Side-chain substitutions in a minibinder against a Spirurina BTB domain-containing protein

This site on a BTB domain-containing protein from Spirurina posed a problem of mixed chemistry: its helices presented leucine, isoleucine, valine and methionine side chains among acidic and basic ones. A binder had to cover nonpolar surface while leaving polar groups access to water or a partner. All structures and binding outcomes described here were computed, and none was measured.

Target sequence: MTMSDDTFSQRTRLRQFELVVEKRSIFVNAHYLAELSPYFKMLCFEDAFLEARNGRAEIEDEAYDEVVELLRFICPNDNYIIDRKITENNFPLLTHFSSLMQLRDLRRQLESYVENEVHMEKYKPKDENLLEMIVEAMNASFSPNHMDIMYKKLARIDLDHIKTV

Starting minibinder, 91 residues: HDDSRRGDRRRRRRFNRLLVLIEVVQMIVRDQFDDDDDDEDRRKKERAIQSKLRKLQSLKKEYSNNGENREEIFEEMVDILHEIIDLLDDN

Here is the predicted structure of the unmutated complex.
């Protein structure tokens, strides 16, 4: 679903730190993120960064909607009925950010997903999703054993699907 | 500036996808032509595909070593990949 998500669009008492992505503001709990991520610890609290001292930091070279989707996955929200499941649809995005933002617990969850779900004979992802899963896992340096599990799902890929680069 | 950075990210993601697709095609070729085949038409097809795969490996190295012509190298790699796929579909 591509509906607009306003969860992080406004400053709140707990979400005081401003992340700027593609010139758009995302308000977050910097202390929470710093406990999950050395990347956010450095981005939000390193004394040498003037913008961090002012409660603001830019995340360059990333997509606003993708950062919001990651934050929806890893941050508390008002609806405590949270179905935070890794799927073939979100695995690529979560894998990209797990590496970029050093999200160790998320990385372990992604590895477990490959080990426990992707390897199952009943796991039959759509070709495009599988290709993106493989691309992002390769970029995140997943082990040869994890990559082999995903490669084994390439059995009879539709050749028309691999013409799009 | 911002437009340049978005372009660089998109180009990196597209190149990485191209690398994955090349690996997929190599696996398909290996399965399809694993045994020696007495059919001369199949042998010619296999030789054409292998020649194109070697060119892809050369271009991949050139892409990594030469930043100035990366877009041209990328487009040539995509063209060659499509040629291989067309040969695989031609049964």

The starting binder met the target with helices 1 and 3. Helix 1 placed arginines near target acids and laid Val20, Leu21 and Val24 on nonpolar surface, while helix 3 lay against target Ile162, Lys163 and Val165. Each candidate was built from the working design, meaning the best so far, and compared with it. All substitutions were in the binder.

What p.Arg6Ala+p.Leu18Ile produced was weaker predicted binding. On helix 1, Arg6 had only grazed target Glu22 and Asp61, while Leu18 had rested on target Val165. The candidate could not be placed reliably, so its contacts were unknown. Lost attraction to the acidic loops or altered branching at position 18 might have been responsible, and neither substitution was kept.

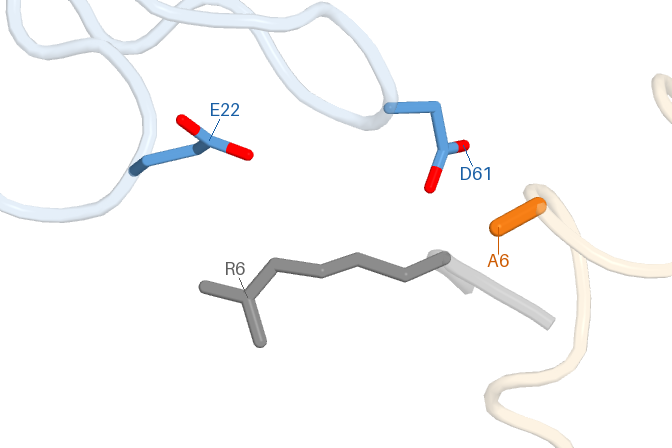
Binder p.Arg6Ala near target Glu22 and Asp61, with the old side chain in gray, the new one in orange and target residues in blue. The close-ups each come from a single predicted structure, whose polar contacts are dashed; a bond that most other predictions lack is treated as absent in the text.

The takeaway for p.Arg6Met+p.Arg17Tyr was that predicted binding deteriorated. Arg17, on binder helix 1, had formed salt bridges with target Glu128 and Glu132, lain against Val135 and Val165, and hydrogen-bonded to the Thr164 backbone. Tyrosine lacks arginine's charge and flexibility, which suggested a cause, but no dependable pose emerged and binder Arg6 had changed too.

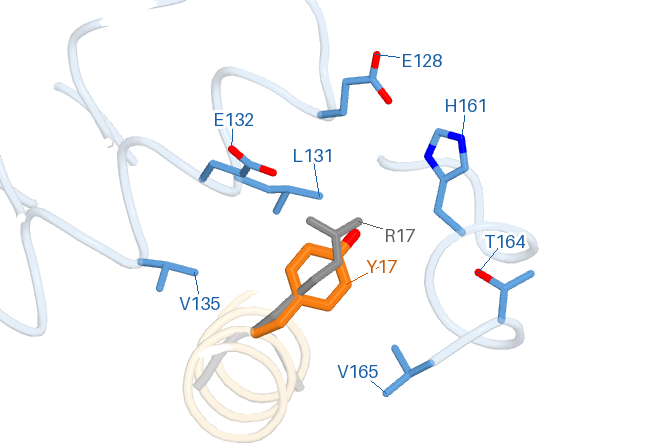
Binder p.Arg17Tyr among target Glu128, Glu132, Val135, Thr164 and Val165.

Candidate p.Val20Tyr was worth a look because it impaired modelled binding. Val20, on binder helix 1, had nestled against target Ile134, Val135 and Met138. The new complex was too uncertain to interpret, but a phenol ring was plausibly too bulky for a space that accommodated valine.

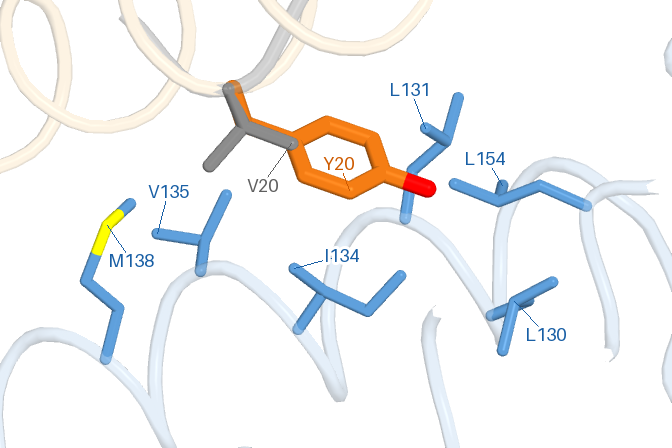
Binder p.Val20Tyr laid onto the earlier design's pose, beside target Ile134, Val135 and Met138.

Candidate p.Arg17Val, assessed against the target, showed a loss in predicted affinity and gave no trustworthy pose. This time binder position 17 had changed alone. Valine could neither pair with target Glu128 and Glu132 nor donate a side-chain hydrogen bond to the Thr164 backbone, so arginine's reach and polar tip probably mattered.

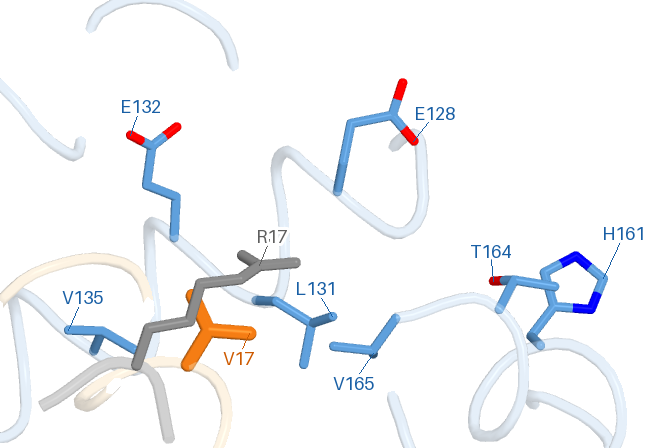
Binder p.Arg17Val with target Glu128, Glu132, Val135 and Thr164.

Built from the working design, p.Val20Met+p.Asp89Gly was predicted to be the weaker binder. It lengthened the side chain facing target Ile134, Val135 and Met138, and removed a helix 3 carboxylate near target Asp160. Any relief of repulsion may have been outweighed by crowding or by glycine's poor helix propensity, although no reliable complex was available to check.

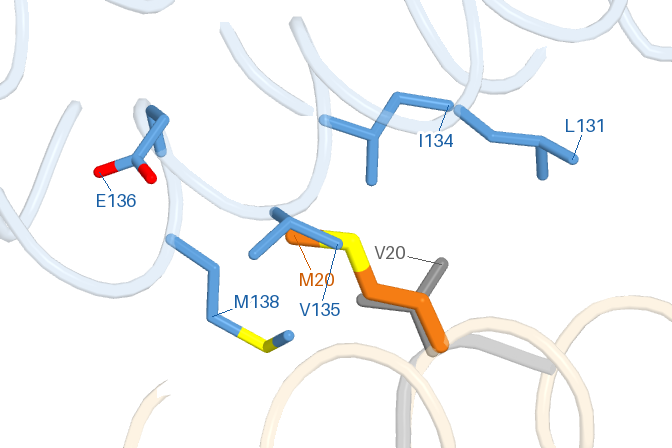
Binder p.Val20Met superimposed on the earlier design's pose, with target Ile134, Val135 and Met138.

What p.Leu21Ile produced was essentially unaltered predicted binding. Leu21, on binder helix 1, had touched target Leu131, Ile162 and Val165, whereas isoleucine, which branches closer to the backbone, reached only Ile162. The two lost contacts apparently contributed little. The starting sequence remained the working design.

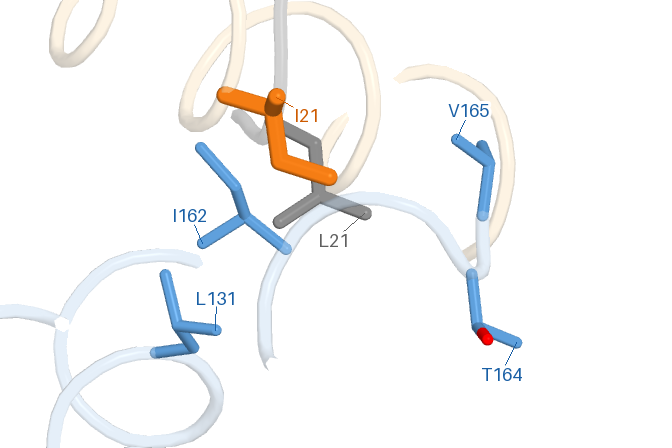
Binder p.Leu21Ile with target Leu131, Ile162 and Val165.

The takeaway for p.Asn16Leu was that predicted binding improved. Asn16, on binder helix 1, had hydrogen-bonded to target Asn139, whereas leucine lay across Val135, Met138 and Asn139. Covering nonpolar surface was apparently worth more than a hydrogen bond that water could also supply. Among other shifts, binder Arg9 came to rest on target His96, and binder Arg17 lost its salt bridge to target Glu132. This candidate became the working design.

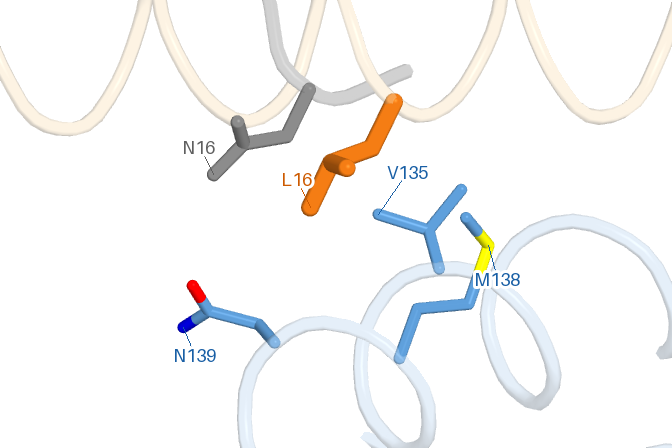
Binder p.Asn16Leu facing target Val135, Met138 and Asn139.

Candidate p.Val20Tyr, now alongside binder Leu16, was notable because it severely impaired modelled binding. In the working design, Val20 had sat against target Ile134 and Leu154. The tyrosine version again had no credible placement, which strengthened the inference that this position lacked room for a ring.

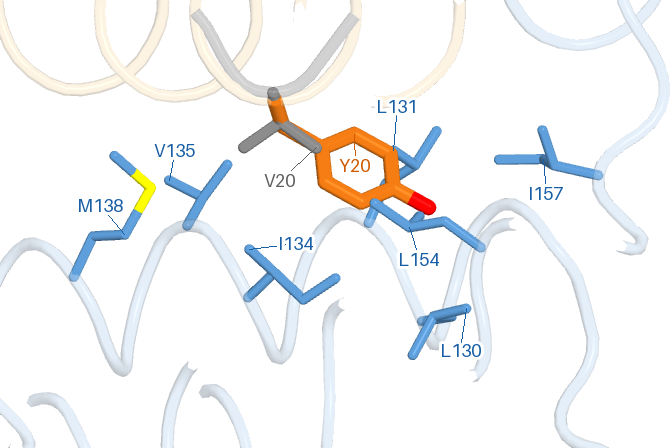
Binder p.Val20Tyr overlaid on the earlier design's pose, among target Ile134, Met138, Leu154 and Ile157.

Candidate p.Leu16Val+p.Asp89Tyr, assessed against the target, showed a loss in computed affinity. Valine still touched target Val135, Met138 and Asn139, though it probably covered them less fully than leucine. Tyr89 exchanged a like-charge approach to target Asp160 for contact with Leu159, but binder Asp86 now lay near Asp160 instead. Binder Arg12 also lost a hydrogen bond to target Asn139. The two substitutions' effects could not be separated, and both were dropped.

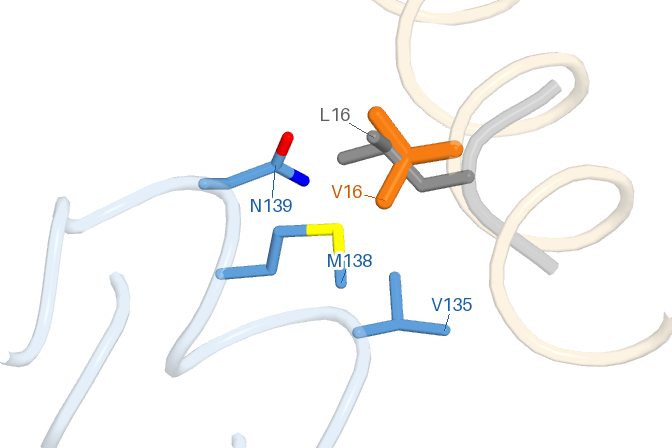
Binder p.Leu16Val beside target Val135, Met138 and Asn139.

Built from the working design, p.Leu19Ile+p.Leu21Glu was predicted to bind about as strongly. On helix 1, Leu19 had leaned on target Met138, which isoleucine only brushed. Glu21 kept leucine's contact with target Ile162 but gave up Leu131 and Val165, while binder Arg17 settled onto target Leu131 and Val135, perhaps in compensation. Tolerance of a carboxylate suggested that position 21 was partly open to water. The working design was unchanged.

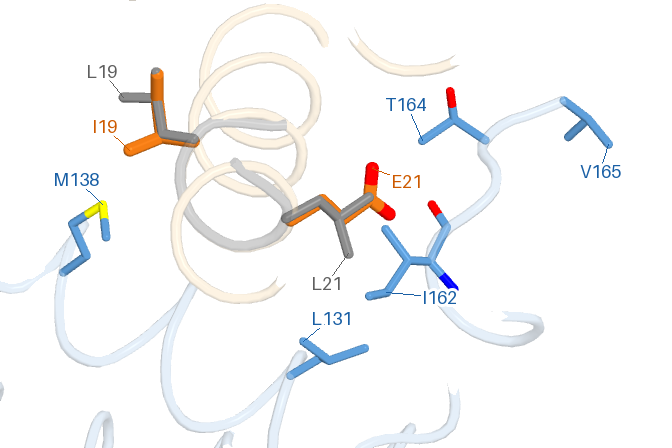
Binder p.Leu19Ile+p.Leu21Glu with target Leu131, Met138, Ile162 and Val165.

What p.Arg5Lys+p.Arg13Ile produced was much tighter predicted binding. Lys5 lay against target Asp61, as arginine had. Further along helix 1, Arg13 had hydrogen-bonded to target His96 and paired with Glu136, whereas isoleucine rested on Val135 and Asn139. Binder Arg9 took over the salt bridge to target Glu136, giving up Glu62. The gain plausibly came from adding nonpolar contact while Glu136 kept a partner, although neither substitution was tested alone. Both joined Leu16 in the working design.

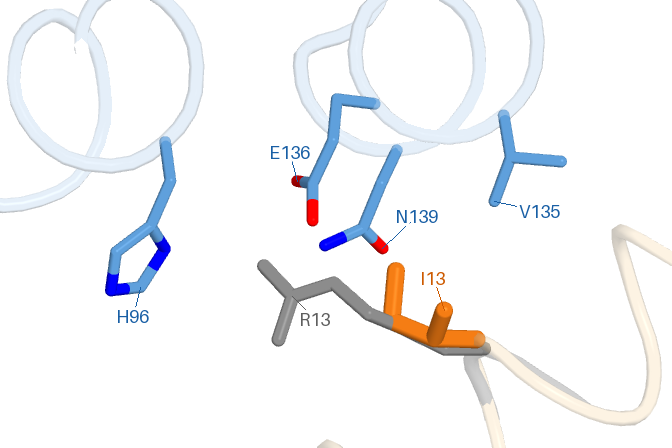
Binder p.Arg13Ile among target His96, Val135, Glu136 and Asn139.

For p.Leu16Phe+p.Ile85Leu, the takeaway was that modelled binding deteriorated. Phenylalanine kept the contacts Leu16 then had with target Val135 and Asn139, and added Met138. On helix 3, however, Ile85 had fitted against target Leu159, Ile162 and Lys163, and leucine merely skimmed Leu159. Binder Lys5 and Arg6 also lost contacts with target Asp61 and Glu22, respectively. Looser packing at position 85 was a plausible cause, but the larger ring might also have shifted helix 1. Neither substitution was retained.

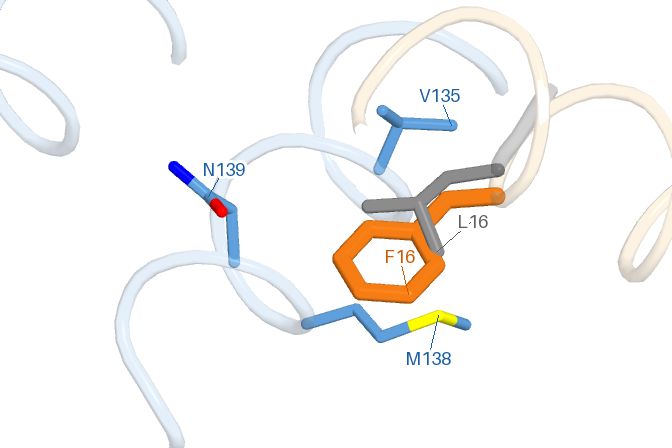
Binder p.Leu16Phe against target Val135, Met138 and Asn139.

Candidate p.Met27Ile was worth a look because it improved predicted binding. Met27, on binder helix 1, had touched target Leu154, while isoleucine met Tyr151, Lys152 and Ala155. Its compact, branched shape seemed to suit a surface made of a ring, a lysine's hydrocarbon stem and a methyl group. Binder Arg17 and Val20 also gained contact with target Leu131, although a few other nonpolar contacts lapsed. The substitution was carried forward.

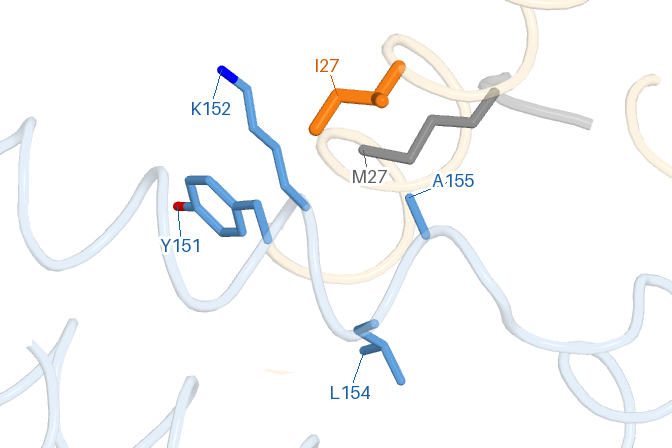
Binder p.Met27Ile with target Tyr151, Lys152, Leu154 and Ala155.

Candidate p.Ile28Arg, evaluated against the target, showed a loss in predicted affinity. Ile28, on binder helix 1, had covered target Ala155 and Leu159. Arginine instead hydrogen-bonded to the backbone of Ala155 and Ile157, and binder Val20 lost touch with target Val135 and Tyr151. The new bonds apparently did not repay the lost packing and the cost of drawing a charge away from water, so Ile28 stayed.

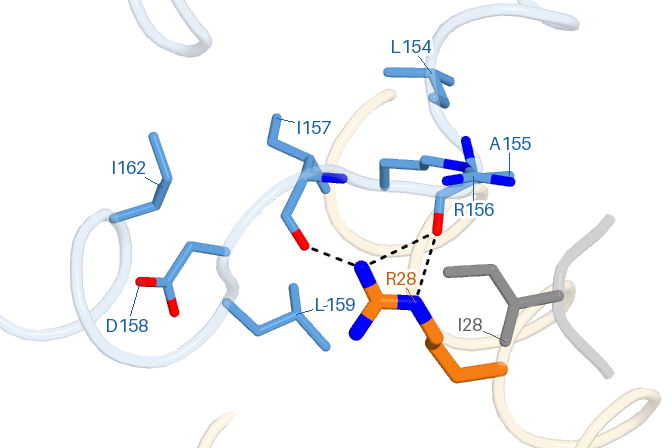
Binder p.Ile28Arg near target Ala155, Ile157 and Leu159.

Built from the working design, p.Val20Ile was computed to be the weaker binder. Isoleucine touched the same target residues as valine: Leu131, Ile134, Val135, Met138 and Tyr151. Those contacts did not explain the result, but some turns away binder Arg9 lost its hold on target His96 and Glu136. One extra carbon in a tight space may have nudged the whole helix. Val20 was kept.

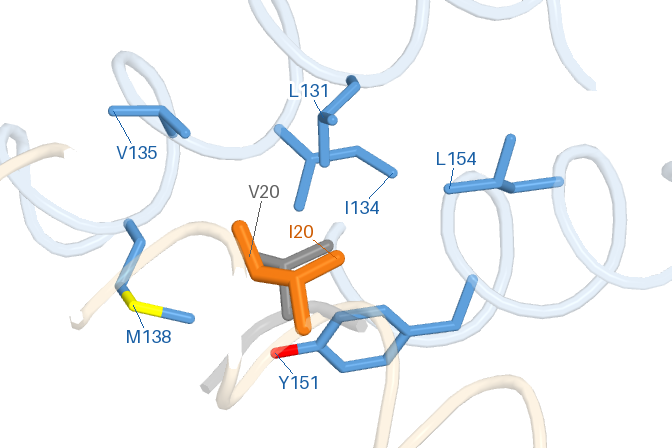
Binder p.Val20Ile among target Leu131, Ile134, Val135, Met138 and Tyr151.

What p.Asp31Glu produced was little change in predicted binding. Neither acid made lasting contact with the target from this position on binder helix 1, so lengthening the side chain while keeping its charge presumably left the interface alone. The substitution was not adopted.

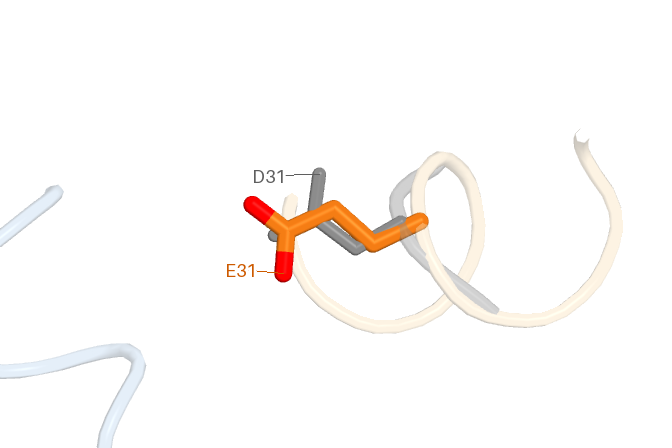
Binder p.Asp31Glu, with no target residue near enough to be drawn.

The takeaway for p.Arg17Met was that predicted binding deteriorated sharply. Binder Arg17 had lain along target Leu131 and Val135 and hydrogen-bonded to the Val165 backbone. Methionine kept only the Val135 contact, while binder Val20 and Ile28 lost touch with target Val135 and Leu159, respectively. Arginine's original salt bridges were already absent, so its value here probably came from combining a long nonpolar stem with a hydrogen-bonding tip. The working design kept Arg17.

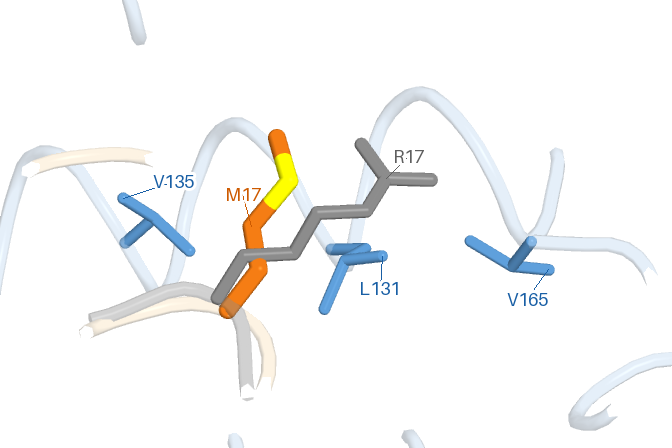
Binder p.Arg17Met with target Leu131, Val135 and Val165.

The best design overall carried p.Arg5Lys+p.Arg13Ile+p.Asn16Leu+p.Met27Ile. It was predicted to bind far better than the starting design, and its interface was modelled with confidence.

Final sequence: HDDSKRGDRRRRIRFLRLLVLIEVVQIIVRDQFDDDDDDEDRRKKERAIQSKLRKLQSLKKEYSNNGENREEIFEEMVDILHEIIDLLDDN

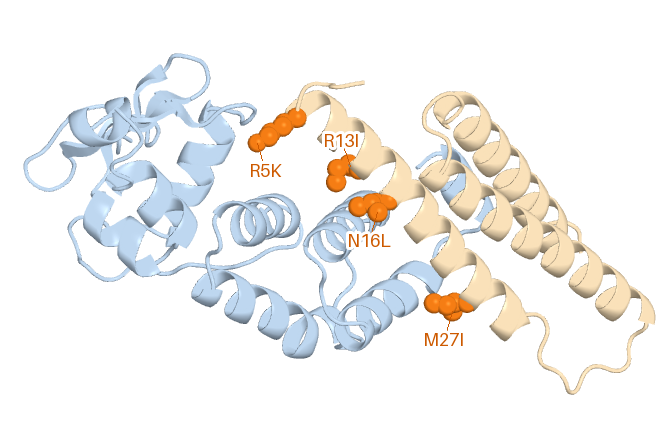
The whole final complex, with the target in pale blue, the binder in pale orange, and binder Lys5, Ile13, Leu16 and Ile27 as orange spheres.

The predictions favored an aliphatic stripe along binder helix 1. Ile13 and Leu16 covered the surface around target Val135, while Val24, Ile27 and Ile28 covered the stretch from target Tyr151 to Leu159. Between them, position 20 did best as a small valine, since every candidate with a larger side chain there fared worse. On helix 3, Ile85 extended the nonpolar contact to target Leu159 and Ile162, although its replacement was never tested alone.

The predictions also favored arginine at binder position 17, with its stem on target Leu131 and Val135 and a hydrogen bond to the Val165 backbone. Other polar links in the best design, never substituted directly, joined binder Arg9 to target His96 and Glu136, binder Arg12 to target Asn139, and binder Asp86 to target Lys163. Binder positions 19, 21 and 31 tolerated the substitutions tried. The changes to avoid, by these predictions, were enlarging Val20, replacing Arg17, and trading the nonpolar packing of Ile28 for arginine's hydrogen bonds.